Scientist: The target is a DUF309 domain-containing protein from the Terrabacteria group.

Target sequence: MKHTLAAIALEAIDRPDRARLLDALVAYAQRSGSRYGVAVAPLARAAGMAPGEARRRLTGTGLFEAAGDGDAGRITLAAPFRPFAAYLRRQTDRTAAAVRLLGAPRRAGIPEEIWRAAALFNAGLFFECHEYLEGVWRSTPGPERAFYHGLVQAAAGCYHLEKGNTHGARTLIQKAVAKLEPYAPAYREVAVAAFLAELRRVLTWLDRVPLPRGKPPLPTLDLVGSARPKPRR

Starting minibinder sequence: DDDDDDDEFENLQAQAERAEEKFEDAVEDDDDNDDEKRRQREKLERMLKAIKAMLAERDYDAGAVRQALEDFEDDLFDFIVQQ

The predicted pose of the binder on its target:
């Protein structure tokens, strides 16, 4: 299931104006509440598509079952995936948030891969962010290669951090800090010094014995150079 | 209904094929002289062989295949993101 939702997220990021499967998932997540099944007709209306299309797109993921015909039909999360219904809703909401961030005009000078990676990272889609940046890293020659590798390792480290794998998180975040440090204070419109400070805060948090209760301090991938309006008098 | 079981098998088999392709690409990109990385690769090879064997059984256990694929994909993720 994790990989199915990741593939959907990366496809939606690639073509945000044509993310019809995501629209169906959002409608499902909003309408299912604490239940696993929803009526097809209201779901399809919320998603802005025909009931047959919504049914086909959702069942085509392998995550959902359909029962009944036409407007009277229902879509339900398949039995093997019901323990992960909260994960499905969380990842769907995060993917929709990333797509909304990408709907804003990209500021001049921000590379497209940085714009997309920041949207994924800051929506909490750490696994998806690493997958995306891995493709960028592998195709990047020269001095920029270590920069993208450091971002991959930071995203992978944050994925492990949220999952509760503290050893994996520490190892990858240490490697990310080492690779990103030469690019401070800023590189390719990333606020590298600020990001390094957040990654080091995570490492300090991971060094506490016992670990603090509550959520780990998840970093954000901030971009530099927002134009600021002049203060009004 | 038997259609649900056929779809599940086909989905799991397609997932295993995608995971294998990703693993083969990662191995081709890895210019490995590191014993730890070699042990990780060999473990992934054994896990993939076990997944294929489970899918080939007449009475295959879909739950066991799902768990084995999840474990394989997690270990593959770590194999790719290391040095």
């Amino acid at each position: 299931m994790k990989h199915t939702l990741a593939a959907i997220a990366l496809e939606a990021i690639d073509r945000p104006d044509r993310a019809r499967l995501l629209d169906a998932l959002v409608a499902y997540a909003q309408r299912s509440g604490s239940r696993y099944g929803v009526a097809v007709a209201p779901l399809a209306r919320a998603a802005g598509m025909a009931p047959g299309e919504a049914r086909r797109r959702l069942t085509g993921t392998g995550l959902f079952e359909a029962a009944g015909d036409g407007d009277a039909g229902r879509i339900t999360l398949a039995a093997p995936f019901r323990p992960f219904a909260a994960y499905l809703r969380r990842q769907t909401d995060r993917t929709a948030a990333a797509v909304r961030l990408l709907g804003a005009p990209r500021r001049a000078g921000i590379p497209e891969e940085i714009w997309r990676a920041a949207a994924l990272f800051n929506a909490g889609l750490f696994f998806e962010c690493h997958e995306y940046l891995e493709g960028v890293w592998r195709s990047t020659p020269g001095p920029e290669r270590a920069f993208y590798h450091g971002l991959v390792q930071a995203a992978a480290g944050c994925y492990h951090l949220e999952k509760g794998n503290t050893h994996g998180a520490r190892t990858l975040i240490q490697k990310a800090v080492a690779k990103l440090e030469p690019y401070a204070p800023a590189y390719r419109e990333v606020a590298v010094a600020a990001f390094l400070a957040e990654l080091r805060r995570v490492l300090t948090w991971l060094d506490r014995v016992p670990l603090p209760r509550g959520k780990p301090p998840l970093p954000t991938l901030d971009l530099v150079g927002s134009a600021r309006p002049k203060p009004r008098r | 209904d038997d259609d649900d079981d056929d779809d599940e098998f086909e989905n799991l088999q397609a997932q295993a094929e995608r995971a294998e392709e990703k693993f083969e690409d990662a191995v081709e990109d890895d210019d490995d002289n590191d014993d730890e990385k070699r042990r990780q690769r060999e473990k992934l090879e054994r896990m993939l062989k076990a997944i294929k064997a489970m899918l080939a059984e007449r009475d295959y256990d879909a739950g066991a295949v799902r768990q084995a694929l999840e474990d394989f994909e997690d270990d593959l993720f770590d194999f790719i993101v290391q040095q």

Colleague: The structures and effects discussed here are all computational predictions, judged at the binding interface rather than measured.

Scientist: What do E8L, R66F and V81L do to the binder?

Colleague: Together they are predicted to be damaging. Binder V81, in helix 3, rests against target A156 and L172 and hydrogen-bonds through its backbone to Q153, while binder E8 and R66 only graze target P80. The new design has no reliable docked position. Leucine may crowd the valine's site, but any of the substitutions could be responsible. The starting design remains the baseline.

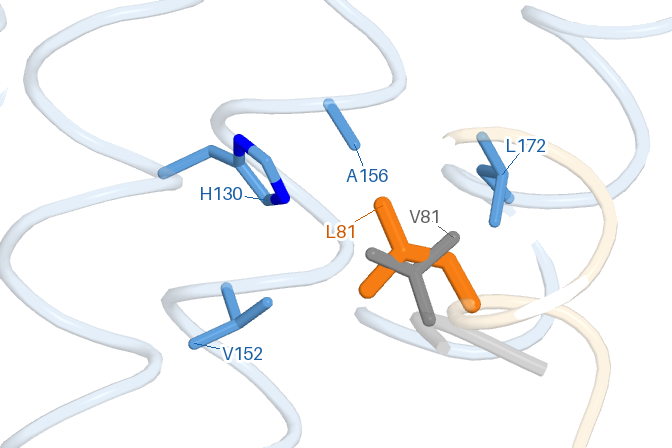
V81L is shown with target H130, V152, A156 and L172, with the old side chain gray, the new one orange and target residues blue. The close-ups each come from a single predicted structure, whose polar contacts are dashed; only those that persist from model to model count as bonds in the text.

Scientist: How about K22E with E73K?

Colleague: That pair is predicted to be tolerated, with no real change, and is not kept. Binder K22, in helix 1, gives up a salt bridge to target E131, and the glutamate sits near the like-charged E134. At binder position 73, lysine still leans on target H3 but lacks the glutamate's hydrogen bond. The contacts don't explain why this costs so little.

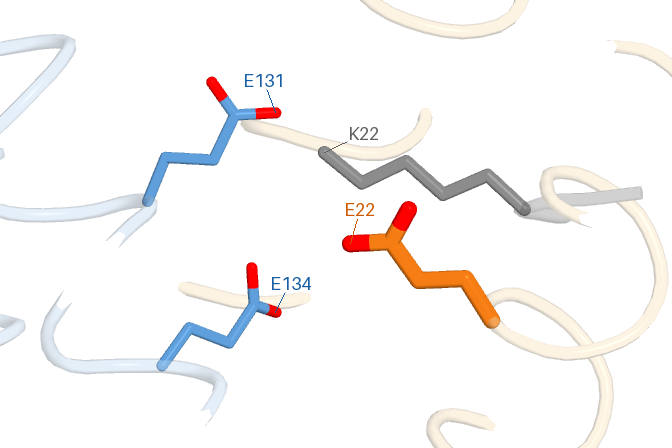
K22E is shown with target E131 and E134.

Scientist: And I80L with V81S?

Colleague: The design is predicted to be damaging, so the baseline stays. Binder I80 normally lies against target E134, and with both substitutions the binder cannot be placed with confidence. Serine is small and polar, probably a poor match for target A156 and L172, though the reshaped side chain at 80 may also matter.

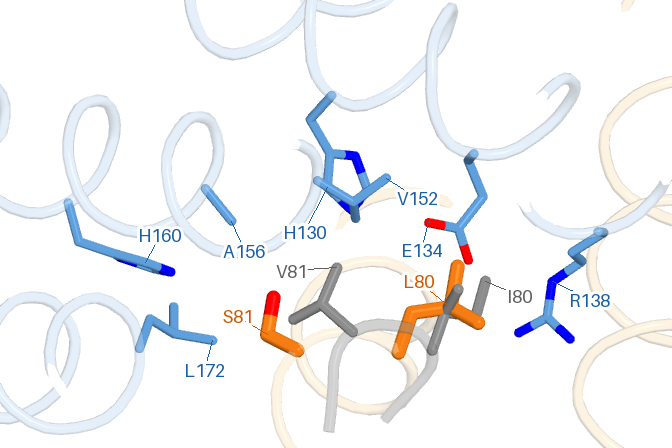
V81S and I80L are shown with target H130, E134, R138, V152, A156, H160 and L172.

Scientist: What happens with A53G and E73L?

Colleague: They are predicted to be advantageous and become the baseline. Binder position 53, in helix 2, has no lasting target contact before or after. L73, in helix 3, trades a hydrogen bond to target H3 for purely nonpolar contact with it. A histidine ring can suit a hydrophobic neighbor, although the glycine's share is unknown.

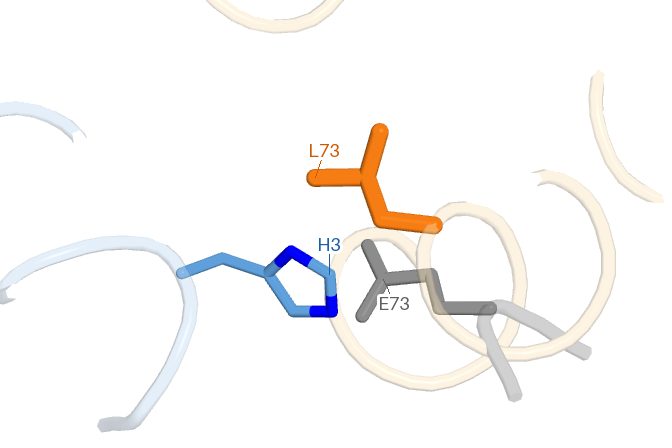
E73L is shown with target H3.

Scientist: What about K22R and V81T?

Colleague: This combination is predicted to be severely damaging and is dropped. In the baseline, binder K22 pairs with target E131 and E134, and V81 sits against target A156 and L172. Afterward, no dependable binding arrangement emerges. Arginine preserves the charge, whereas threonine puts a hydroxyl into a nonpolar contact, making it the likelier cause.

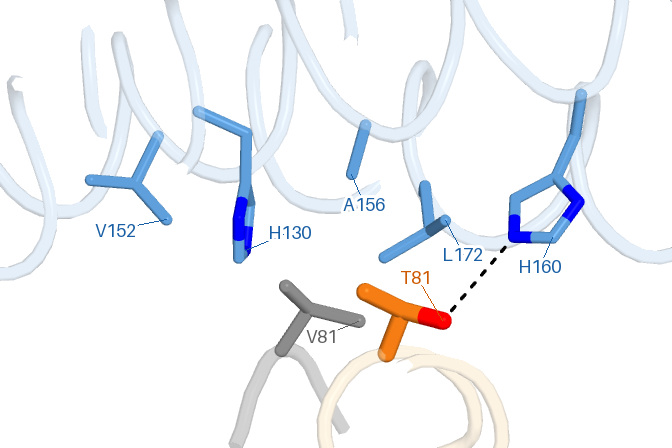
V81T is shown with target H130, V152, A156, H160 and L172.

Scientist: And K22R alongside A14R and D25A?

Colleague: These are predicted to be advantageous, and all carry forward. Binder R22 keeps the salt bridge to target E134 and now lies against E131. Binder A25 touches target R138 as the aspartate does, and position 14 stays out of steady contact. Arginine's broad, positive end plausibly suits the acidic patch, but the credit is shared. The result also strengthens the suspicion of V81T in the previous design.

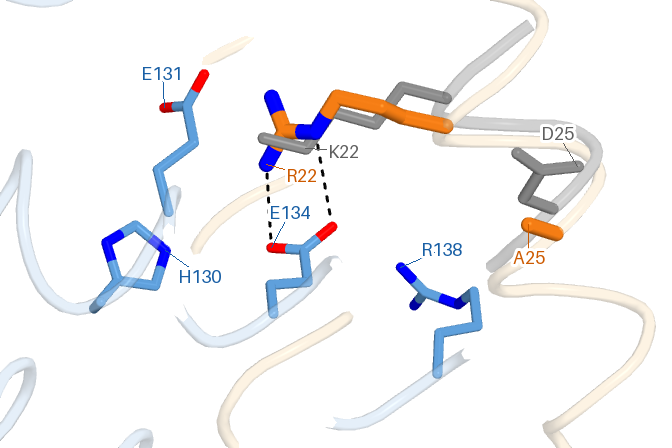
K22R and D25A are shown with target H130, E131, E134 and R138.

Scientist: How do D4Q and D78E fare?

Colleague: They too are predicted to be advantageous, giving a new baseline. Binder position 4 makes no steady contact either way. D78, which hydrogen-bonds to target H160 in the starting design, only brushes it by this stage, and E78 restores the bond. The extra methylene probably gives the carboxylate a more comfortable reach.

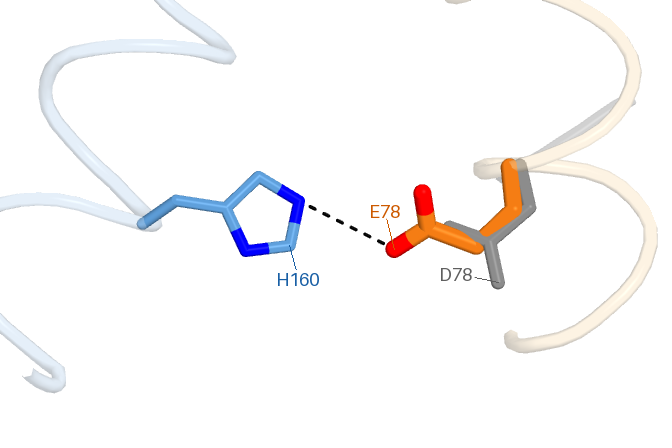
D78E is shown with target H160.

Scientist: What comes of V65A and Q82H?

Colleague: The pair is predicted to be advantageous and is kept. Binder position 65 has no persistent target contact. At the end of helix 3, H82 retains the backbone hydrogen bond to target K175 and adds contact with T171 and L172, perhaps because a flat ring covers them better than glutamine. Elsewhere, binder N11 gains a hydrogen bond to the backbone of target G60, binder Q83 gains one to target R138, and binder R22 settles against target E131.

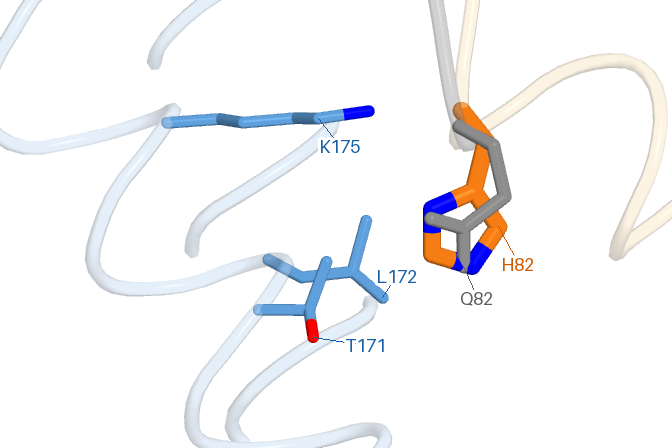
Q82H is shown with target T171, L172 and K175.

Scientist: What does D74G do alone?

Colleague: It is predicted to be damaging. Binder D74 forms a salt bridge with target K2 and hydrogen-bonds to H3, while glycine hardly reaches H3. A new hydrogen bond from binder E70 to target H3 apparently fails to compensate, and glycine may also loosen helix 3. The baseline keeps the aspartate.

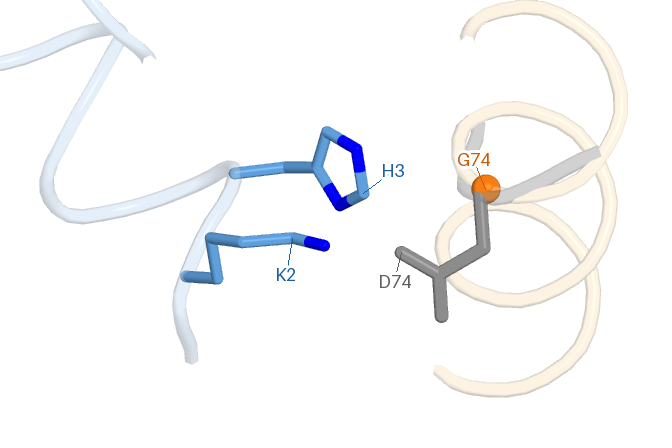
D74G is shown with target K2 and H3.

Scientist: And A26P with Q83E?

Colleague: That design is predicted to be damaging and is set aside. The binder's terminal Q83 rests on target W137 and hydrogen-bonds to R138 and, through backbone, H149. Glutamate exchanges these for a salt bridge to target K179. Position 26 only skims target R138 either way, but proline may distort helix 1. Binder A25 and I80 gain contact with target R138, yet binder D29 loses its salt bridges to target R138 and R145, and binder R66 loses its hydrogen bond to the backbone of target T61.

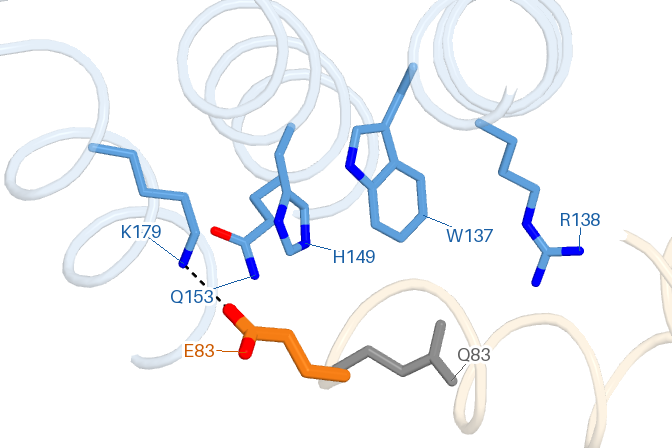
Q83E is shown with target W137, R138, H149, Q153 and K179.

Scientist: What about R66A, V81T and H82Q?

Colleague: They are predicted to be severely damaging, and none is kept. Binder A66 loses the arginine's contacts with target T61 and G62. Q82 keeps the backbone bond to target K175 but leaves T171 and L172, and binder Q83 loses its hydrogen bonds to target R138 and H149. T81 retains the valine's contacts, so any cost there may come from burying a hydroxyl. The blame cannot be divided.

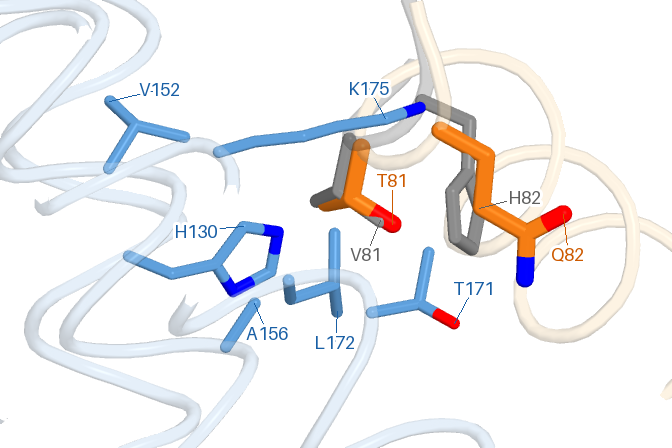
V81T and H82Q are shown with target H130, V152, A156, T171, L172 and K175.

Scientist: How does D1N with I80F compare?

Colleague: It is predicted to be tolerated, about level with the baseline, which stays. The binder's first residue loses only a faint touch on target R55. F80 extends beyond target E134 to W137, H149 and V152, but the binder shifts. Binder A25 gains contact with target W137 and R138, while binder R22 approaches the like-charged R138. Binder N11, D29 and R66 lose their bonds to target G60, R138 and T61, respectively. Gains and losses seem to cancel.

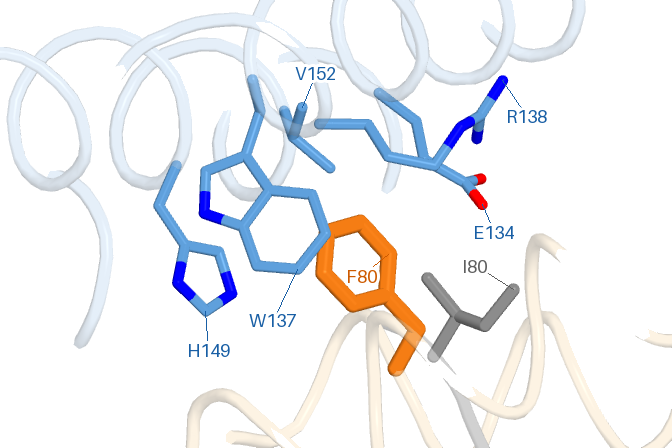
I80F is shown with target E134, W137, R138, H149 and V152.

Scientist: And F77L by itself?

Colleague: That substitution is predicted to be severely damaging. Binder F77, in helix 3, nestles among target F127, H130, A156, Y159 and H160. With leucine, the binder's placement becomes uncertain. Hydrophobicity alone seems insufficient in this largely aromatic pocket, which probably needs the broad, flat ring. F77 stays.

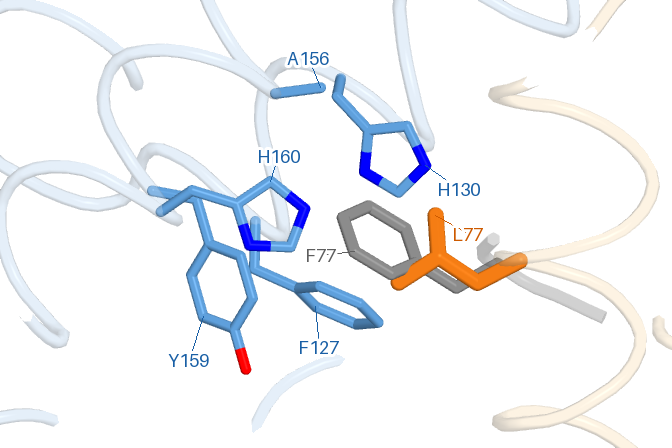
F77L is shown with target F127, H130, A156, Y159 and H160.

Scientist: What is the effect of D1G and D29S?

Colleague: They are predicted to be tolerated, with no clear difference, so the baseline holds. Binder G1 lacks the slight contact with target R55. S29, in helix 1, replaces salt bridges to target R138 and R145 with a hydrogen bond to R138. That suggests a neutral polar group can serve here.

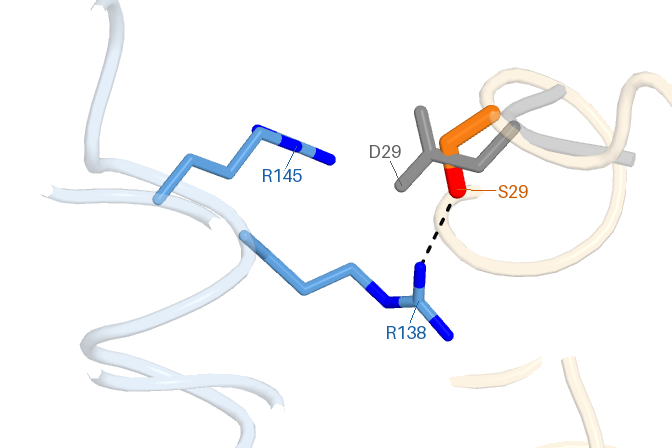
D29S is shown with target R138 and R145.

Scientist: What about D1P, F77H and E78K?

Colleague: The set is predicted to be severely damaging and is not adopted. Binder H77 still touches target F127 and H130 and hydrogen-bonds to H130 and H160, but loses A156 and Y159. K78 loses the glutamate's bond to target H160, and P1 makes no steady contact. A smaller, polar ring probably fills the pocket poorly, consistent with F77L, though the charge reversal may contribute.

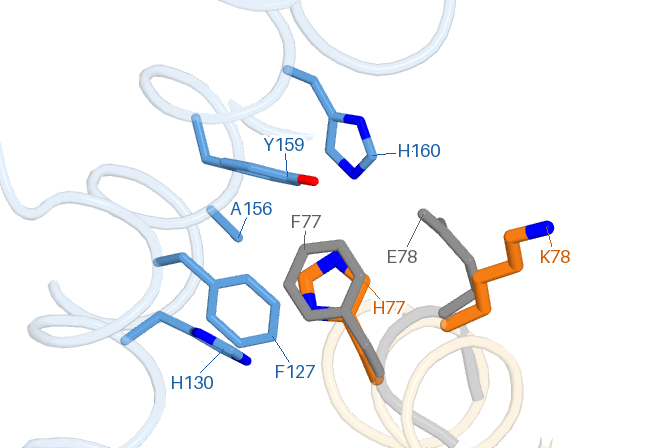
F77H and E78K are shown with target F127, H130, A156, Y159 and H160.

Scientist: How does Q15M do?

Colleague: It is predicted to be advantageous and joins the baseline. Binder Q15, in helix 1, has no steady partner, whereas methionine reaches target H3, which binder L73 also touches. The flexible, nonpolar chain likely helps enclose that histidine. Binder D29 also gains close contact with target R138.

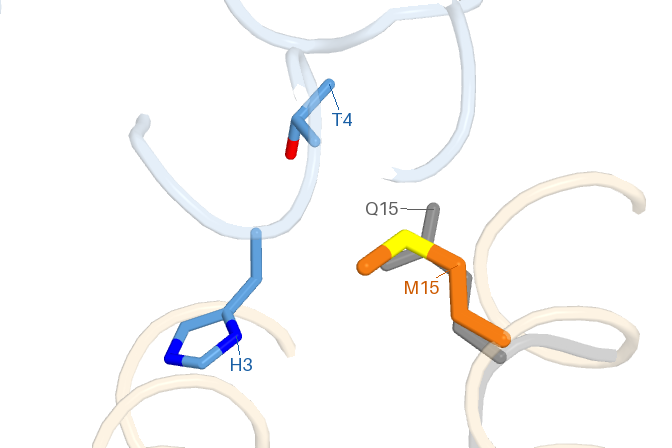
Q15M is shown with target H3 and T4.

Scientist: And A25E with H82V?

Colleague: They are predicted to be damaging, leaving the baseline unchanged. Binder position 25 only grazes target R138 with either side chain, and no salt bridge forms. H82 lies against target T171 and L172 and hydrogen-bonds to K175, while valine makes only glancing contact with target Q153, L172 and K175. Binder Q83 also loses its backbone bond to target H149. Valine is probably too short, though it is not isolated here.

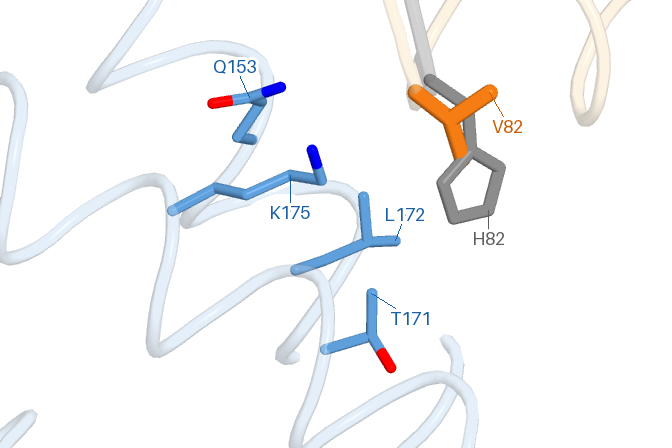
H82V is shown with target Q153, T171, L172 and K175.

Scientist: Which design is best overall?

Colleague: The one carrying D4Q, A14R, Q15M, K22R, D25A, A53G, V65A, E73L, D78E and Q82H. It is predicted to be far better than the start, with a confidently modelled interface.

Final sequence: DDDQDDDEFENLQRMAERAEERFEAAVEDDDDNDDEKRRQREKLERMLKAIKGMLAERDYDAGAARQALEDFLDDLFEFIVHQ

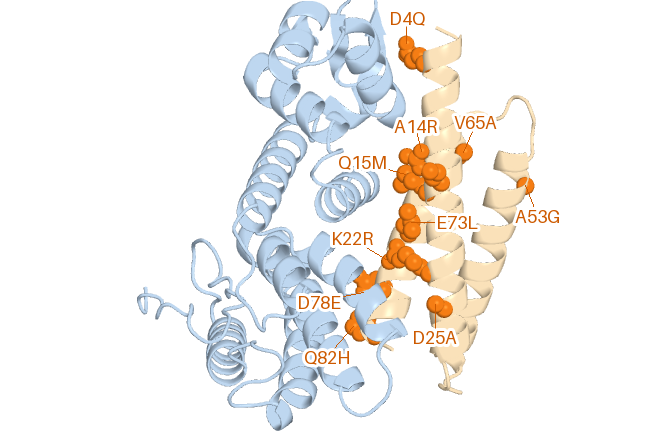
The final complex shows the target in pale blue and the binder in pale orange, with side chains that differ from the start as orange spheres.

Scientist: So what does this target want from a binder?

Colleague: The predictions favor an interface built on helix 3, with phenylalanine at binder 77 in the aromatic pocket and valine at 81 against target A156 and L172. They favor aspartate at 74 for target K2 and H3, and methionine at 15 against H3.

With less certainty, since these are only varied in combination, they favor leucine at binder 73 beside target H3, arginine at 22 for target E131 and E134, glutamate at 78 for target H160, histidine at 82 over target T171 and L172, and glutamine at 83 by target W137 and R138. Binder positions 1, 29 and 80 appear more forgiving.

The clearest things to avoid are a smaller side chain at binder 77 and glycine at 74. Every design replacing V81 or H82 also fares worse, as does the one with proline within helix 1, although each carries other substitutions too.